# Shaping a minibinder to the loops of a protein-tyrosine-phosphatase

The site on this protein-tyrosine-phosphatase poses a problem of mixed chemistry. It consists mostly of loops, where aromatic rings lie among polar and charged groups. A binder has to cover the nonpolar surfaces while offering partners to the polar atoms it shields from water.

Target sequence: MKKTKILMVCLGNICRSPLAEGVMRSKLPSDNFEVDSAGTANYHVGDAPDTRSIASGKKHGVDISMLRGRQFSAKDFALFDYIFVMDKSNYQNVIRLAKNEKERAKVHFLADALGGMTQHEIPDPYYGTEADFENVYQLIDKACTKVAHKLSPNP

Starting binder, a helical protein of 90 residues: GKKVNFEGFYEKVKGEKDLRKVLETLRDDFVKDASQEAKHAIDGVLKKLEEGDPNLKQRIDEFIDKLKNSGDKDVRELVPNLEYIRDQVQ

Predicted complex (target, then binder):
């Protein structure tokens, strides 16, 4: 059975994208979907997720503690069907590596799933508070619920 | 703003041999309202230093290459400070 492959991307792959990976995975049938995450930068490669992001996930029943940071590369365009970025900086750094319109078409803002007339971003909580991490969780959870409904409408 | 202020950094850390202290000084005293990427880069170096990475100079060089290609001027302006720190690595 061929699985749909989804990649969640942020800057460091320690706060937003590992949490989004765990949340999205929790909302999709594992027989039909694979979810991974990566960062646009290399500063946290090999690191576990930020302990505050781990705690936020755990509070909501999502365990990301085993994940490790990795850098997004152009090879990911071939490996994934959907690439979800958190903010405009993520988008620009991913798109810069795309070679054609087919690859560019795979890239989406995760927060666009929330709707509205303006493009939404999921902010980097790294230098924020516990409230910022909870806000980021809530945005990710809502967006991933809508994406999962679109990609797997009959659970 | 996203302004990075490095005035006085080199004078403050001149002669300091503990790289951890140099990196913490840069992060805490000179990169206060800088972009999140600048702060992530400094913390990335600190983590590798704390882990005793035998290739610390190479890791810093890799981070410098990423910083140089940033579209954010404040991020690119961090490069000389990381070059200074890299050059202090034994």
């Amino acid at each position: 059975m061929k699985k749909t492959k989804i990649l969640m991307v942020c800057l460091g792959n320690i706060c937003r994208s590992p949490l989004a990976e765990g949340v999205m995975r929790s909302k999709l049938p594992s027989d039909n979907f694979e979810v991974d995450s990566a960062g646009t930068a290399n500063y946290h490669v090999g690191d576990a997720p930020d302990t505050r992001s781990i705690a936020s996930g755990k509070k909501h029943g999502v365990d990301i503690s085993m994940l490790r940071g990795r850098q997004f590369s152009a090879k990911d365009f071939a490996l994934f069907d959907y690439i979800f970025v958190m903010d405009k900086s993520n988008y620009q750094n991913v798109i810069r590596l795309a070679k054609n319109e087919k690859e560019r078409a795979k890239v989406h803002f995760l927060a666009d799933a929330l709707g509205g007339m303006t493009q939404h971003e999921i902010p980097d909580p790294y230098y924020g508070t516990e409230a910022d991490f909870e806000n980021v969780y809530q945005l990710i959870d809502k967006a991933c619920t809508k994406v999962a409904h679109k990609l797997s409408p009959n659970p | 703003g996203k302004k990075v202020n490095f005035e006085g950094f080199y004078e403050k850390v001149k002669g300091e041999k503990d790289l951890r202290k140099v990196l913490e000084t840069l992060r805490d005293d000179f990169v206060k309202d800088a972009s999140q990427e600048a702060k992530h880069a400094i913390d990335g170096v600190l983590k590798k230093l704390e882990e005793g990475d035998p290739n610390l100079k190479q890791r810093i060089d890799e981070f410098i290459d990423k910083l140089k290609n940033s579209g954010d001027k404040d991020v690119r302006e961090l490069v000389p400070n990381l070059e200074y720190i890299r050059d202090q690595v034994q």

All structures here are generated by a model, and every effect on binding is predicted from them rather than measured. Each candidate is made from, and compared with, the reference: the best design so far, initially the starting binder.

## Helix 3 and the target's tyrosines

What does H40M do? The binder's His40 touches target Leu11 and Tyr126 and hydrogen-bonds to target His44 and Asp124. Predicted affinity falls sharply, and no reliable bound arrangement emerges. Methionine offers nonpolar surface but probably cannot replace the hydrogen bonds of the histidine ring.

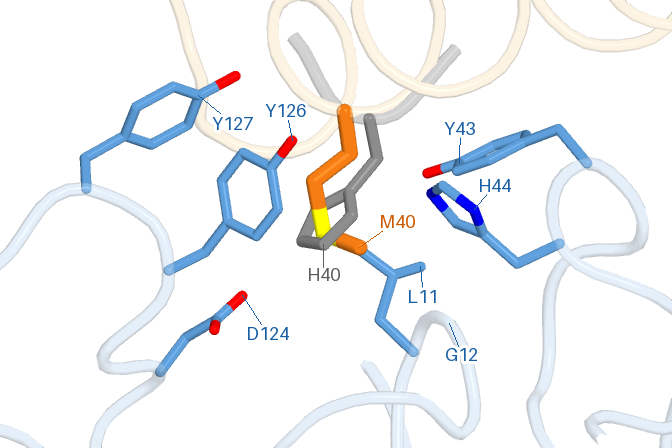
H40M near target Leu11, His44, Asp124 and Tyr126, with the old side chain gray, the new one orange and target residues blue. Each close-up shows one of several predicted models, with close polar atoms joined by dashes; the description keeps to bonds found in a majority of the models.

How does D43Y fare, one turn along? Binder Asp43 rests against target Tyr126 and hydrogen-bonds to it and to Tyr127. The candidate is a far poorer predicted binder, with an uncertain placement. A compact carboxylate is a good acceptor for tyrosine hydroxyls, and a large neutral ring may not fit that role.

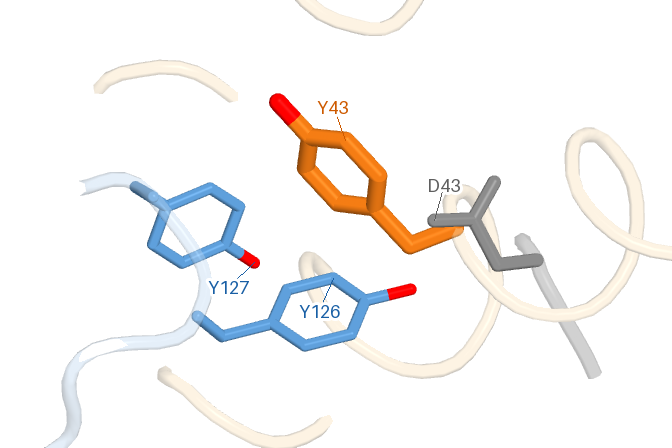
D43Y beside target Tyr126 and Tyr127.

What follows from E37V? Binder Glu37 lies against target Leu11 and Tyr43, hydrogen-bonding to the latter. The substitution is predicted to be very harmful. The new contacts cannot be trusted, but valine is shorter and has no polar tip, so lost reach and hydrogen bonding are plausible causes.

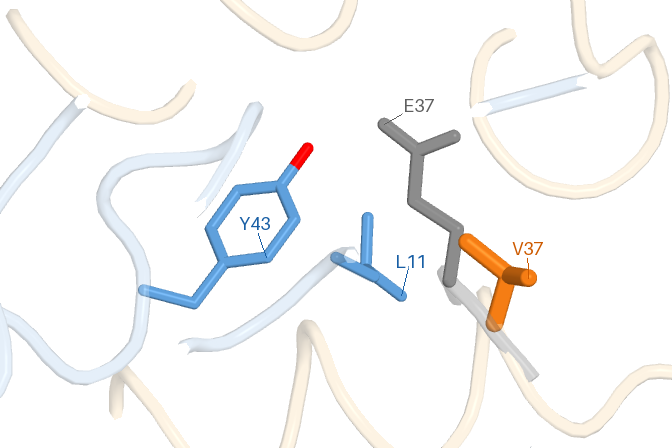
E37V, laid onto the reference's pose, with target Leu11 and Tyr43.

What about A41I? The methyl group of the binder's Ala41 meets target Tyr43. With isoleucine, predicted affinity falls steeply and the complex is poorly defined. Alanine often allows a helix to approach a surface closely, and a branched side chain may hold it away.

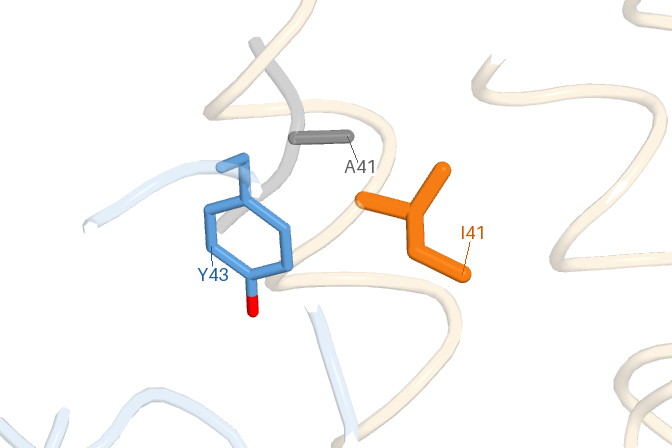
A41I next to target Tyr43.

## Across helices 3 and 4

How do R27K and L67R act together? Binder Arg27, in helix 2, only grazes target Tyr127, while binder Leu67, in helix 4, sits against target Tyr43. The pair is predicted to be strongly deleterious and yields no dependable complex. A charge in place of a nonpolar contact is the likelier cause, though the effects are not separated.

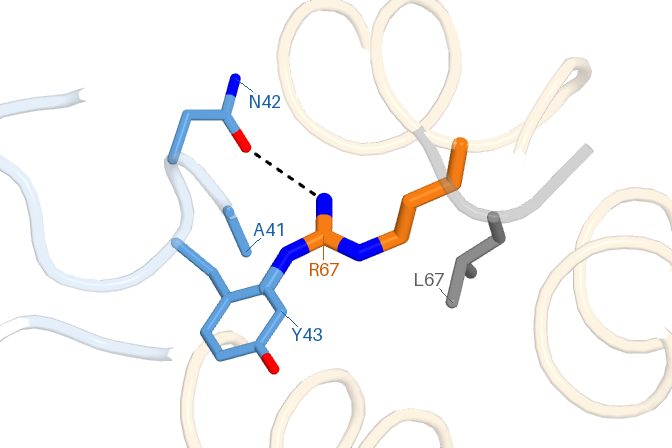
L67R with target Ala41, Asn42 and Tyr43.

What happens when Q36K accompanies L67I? Binder Gln36 touches target Asp124 and hydrogen-bonds to its backbone, and binder Leu67 adjoins target Tyr43. This is a much poorer predicted binder, whose position on the target is unclear. Lysine may not reproduce the amide's bond, or isoleucine's branching may fit the ring badly; either could be responsible.

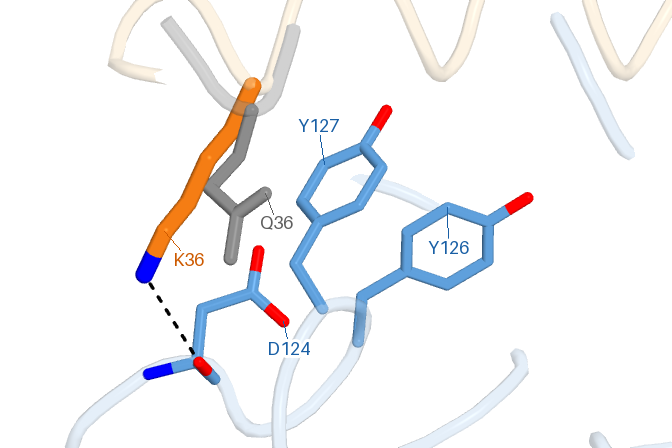
Q36K near target Asp124, Tyr126 and Tyr127.

What does L67K do alone, replacing the same leucine beside target Tyr43? Predicted affinity falls a long way, leaving no credible binding geometry. This candidate isolates the position and, in line with the arginine result, suggests that a charged side chain is a poor substitute for leucine here.

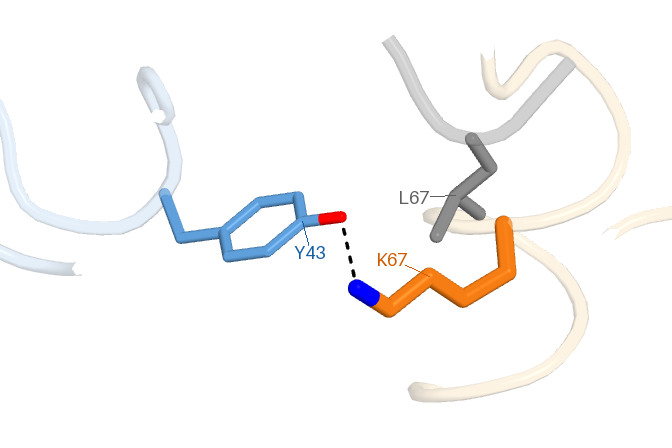
L67K beside target Tyr43.

How does H40W compare? It puts a different ring where the binder's histidine bridges target His44 and Asp124. The change is predicted to be severely harmful, and the binder cannot be placed with confidence. Tryptophan is larger and lacks histidine's acceptor nitrogen. Together with methionine, it suggests that this position depends on a small ring with suitably placed polar atoms.

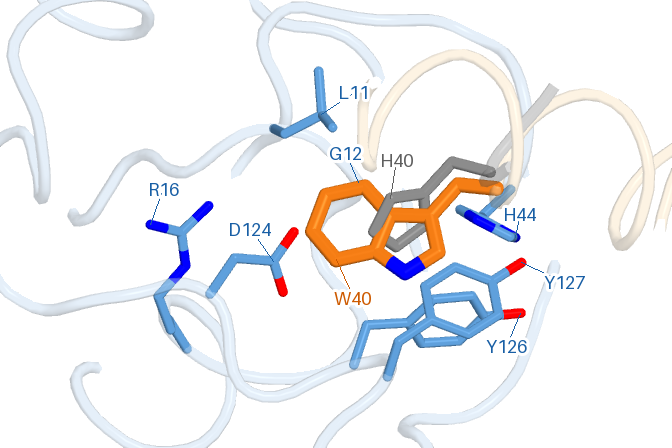
H40W, laid onto the reference's pose, among target Leu11, Arg16, His44, Asp124 and Tyr126.

## Around the target's Asn42 and Tyr43

What is the effect of K66Q? Binder Lys66, in helix 4, lies along target Ala41, Asn42 and Tyr43, with its positive charge near target Arg96. Predicted affinity rises greatly, and this candidate becomes the reference. Glutamine keeps the packing and adds hydrogen bonds to the target's Asn42 backbone and to Gln71. The gain probably reflects those bonds along with relief from charge repulsion.

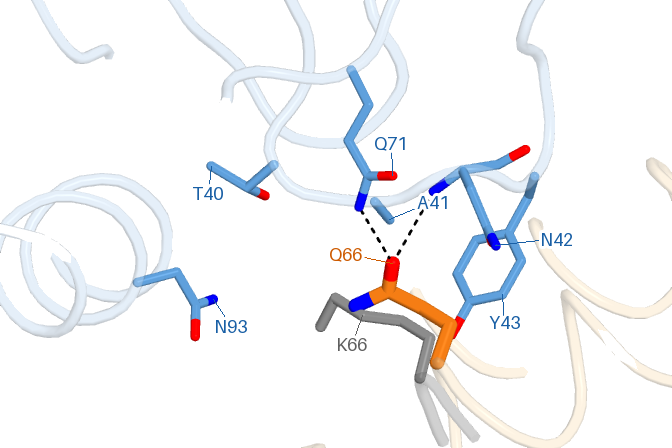
K66Q with target Ala41, Asn42, Tyr43 and Gln71.

What comes of combining E37F and A41F? Both original binder residues touch target Tyr43, and the glutamate also hydrogen-bonds to it and reaches target Leu11. The result is a far poorer predicted binder, without a trustworthy bound structure. Crowding and loss of the polar contact would fit both this result and the earlier substitutions at these positions.

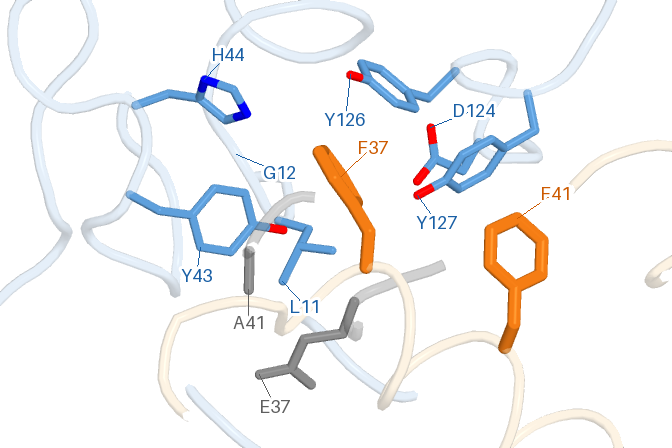
E37F and A41F near target Leu11, Tyr43 and His44.

How does E51K with Q66Y fare? Binder Glu51, in helix 3, sits near the like charge of target Asp47, while binder Gln66 bonds to target Asn42 and Gln71. Predicted affinity falls. The new Lys51 forms a salt bridge with target Asp47, though binder Lys47 stops packing there. Tyr66 covers the target loop from Thr40 to Tyr43 and bonds to the Thr40 backbone, but glutamine's hydrogen bonds are gone. That loss may outweigh any benefit from the salt bridge.

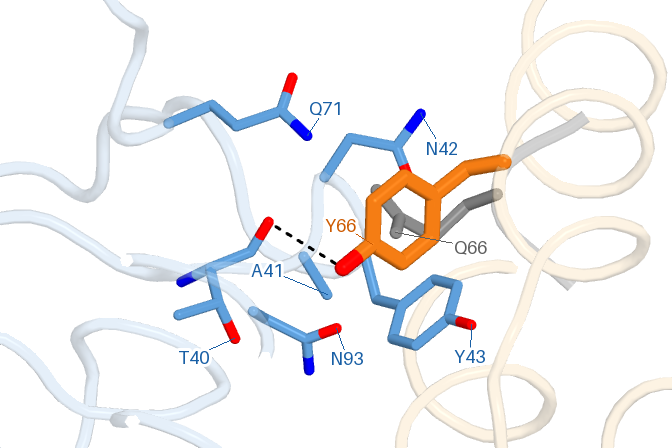
Q66Y with target Thr40, Ala41, Asn42, Tyr43 and Gln71.

What does F63Y change? The ring of binder Phe63, in helix 4, leans on target Asn42 and Tyr43. Adding a hydroxyl is predicted to be roughly neutral, so the reference keeps phenylalanine. Tyrosine touches the same residues, which suggests that the shared ring is what matters. Elsewhere, binder Lys48 loses its hydrogen bond to the backbone of target Val45, at no evident net cost.

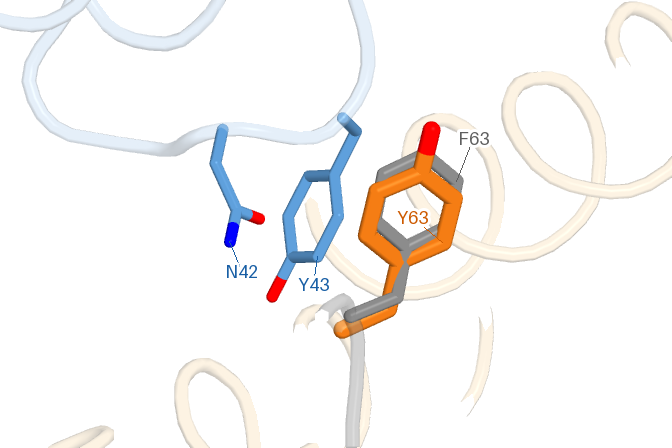
F63Y beside target Asn42 and Tyr43.

## The charged flanks and the loop between them

What happens with K47L? Binder Lys47, in helix 3, rests against target Asp47. The substitution is predicted to be deleterious. Leucine still touches the aspartate, so the likely loss is electrostatic: a nonpolar group now lies beside a carboxylate that had a positive neighbour.

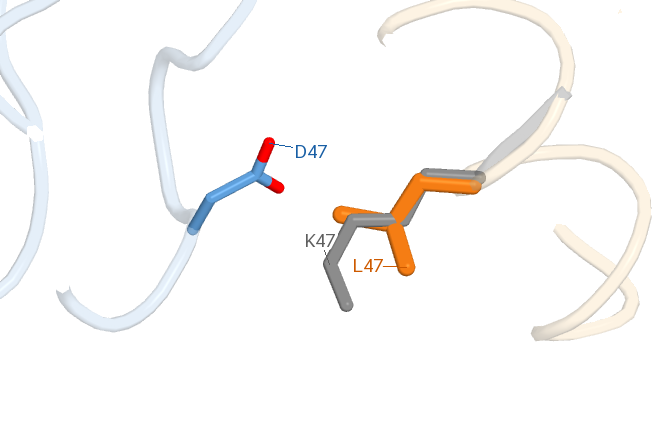
K47L next to target Asp47.

How do E51R and G71L perform together? Binder Glu51 faces target Asp47, and binder Gly71, in a loop, makes no lasting contact with the target. The candidate is a better predicted binder, and both substitutions pass into the reference. Arg51 forms a salt bridge with target Asp47, while Leu71 settles against target Gln92 and Arg96.

Neighbouring contacts shift too. Binder Lys47 trades simple packing for a salt bridge with target Asp47 and a hydrogen bond to target His44, and the backbone of binder Asn69 bonds to target Arg96. Binder Lys48 gives up its links to target Val45 and Asp47. Better charge pairing and added nonpolar contact may both contribute, but neither substitution is tested alone.

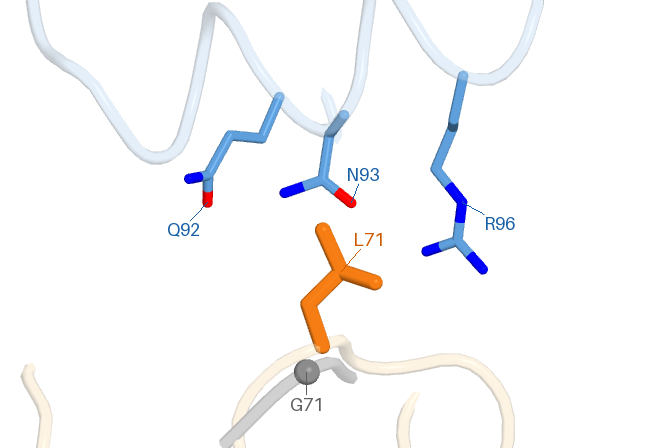
G71L near target Gln92, Asn93 and Arg96.

What about Q66S? Binder Gln66 spans target Ala41 to Tyr43, bonding to the target's Asn42 backbone and Gln71. With serine, predicted affinity falls, so glutamine stays. Serine hydrogen-bonds to target Asn42 and touches Tyr43 but no longer reaches Gln71 or Ala41. Comparison with lysine and tyrosine suggests that glutamine's length and neutral amide both matter.

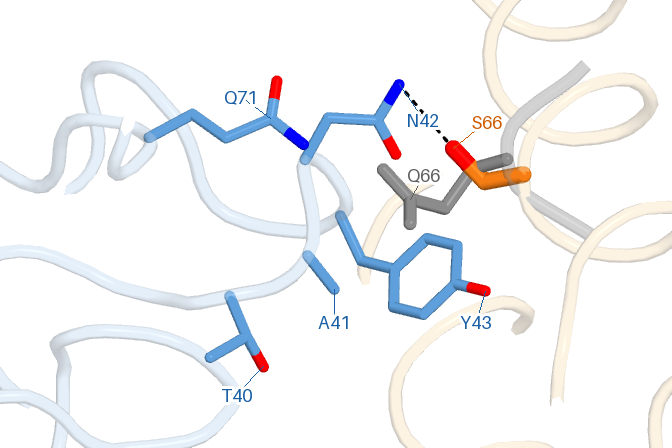
Q66S with target Ala41, Asn42, Tyr43 and Gln71.

What does V75A do? Binder Val75, in helix 5, only brushes target Tyr43. The substitution is predicted to be helpful and joins the reference. Alanine makes no persistent contact with the target, so the contacts do not explain the gain.

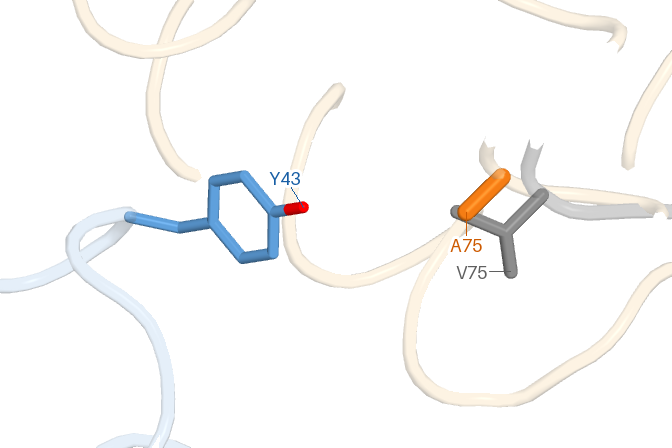
V75A and target Tyr43.

## The whole interface

The best design overall carries E51R, K66Q, G71L and V75A. It is a far better predicted binder than the start, and its interface is modelled with confidence.

Final sequence: GKKVNFEGFYEKVKGEKDLRKVLETLRDDFVKDASQEAKHAIDGVLKKLERGDPNLKQRIDEFIDQLKNSLDKDARELVPNLEYIRDQVQ

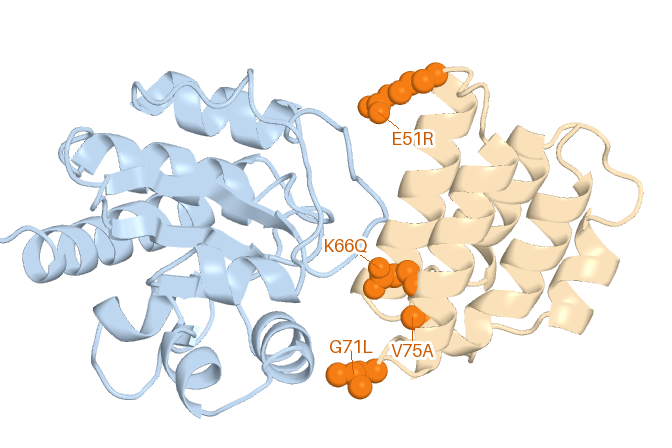
The final complex, with the target pale blue, the binder pale orange and the side chains that differ from the start as orange spheres.

The predictions favor a polar face on binder helix 3: His40 between target His44 and Asp124, with acidic Glu37 and Asp43 meeting the target's tyrosines. Around target Tyr43, they favor a small side chain at binder position 41, an aromatic ring at 63 and leucine at 67. Binder position 66 does best with glutamine, whose amide reaches the target's Asn42 backbone and Gln71.

On the flanks, the predictions favor a positive charge at binder position 47, facing target Asp47. Arginine at binder position 51 and leucine at 71 are supported as a pair, and alanine is preferred to valine at 75. The computed results argue against replacing the polar side chains at binder positions 37, 40 and 43 with nonpolar or bulky ones, enlarging 41, or putting a positive charge at 66 or 67.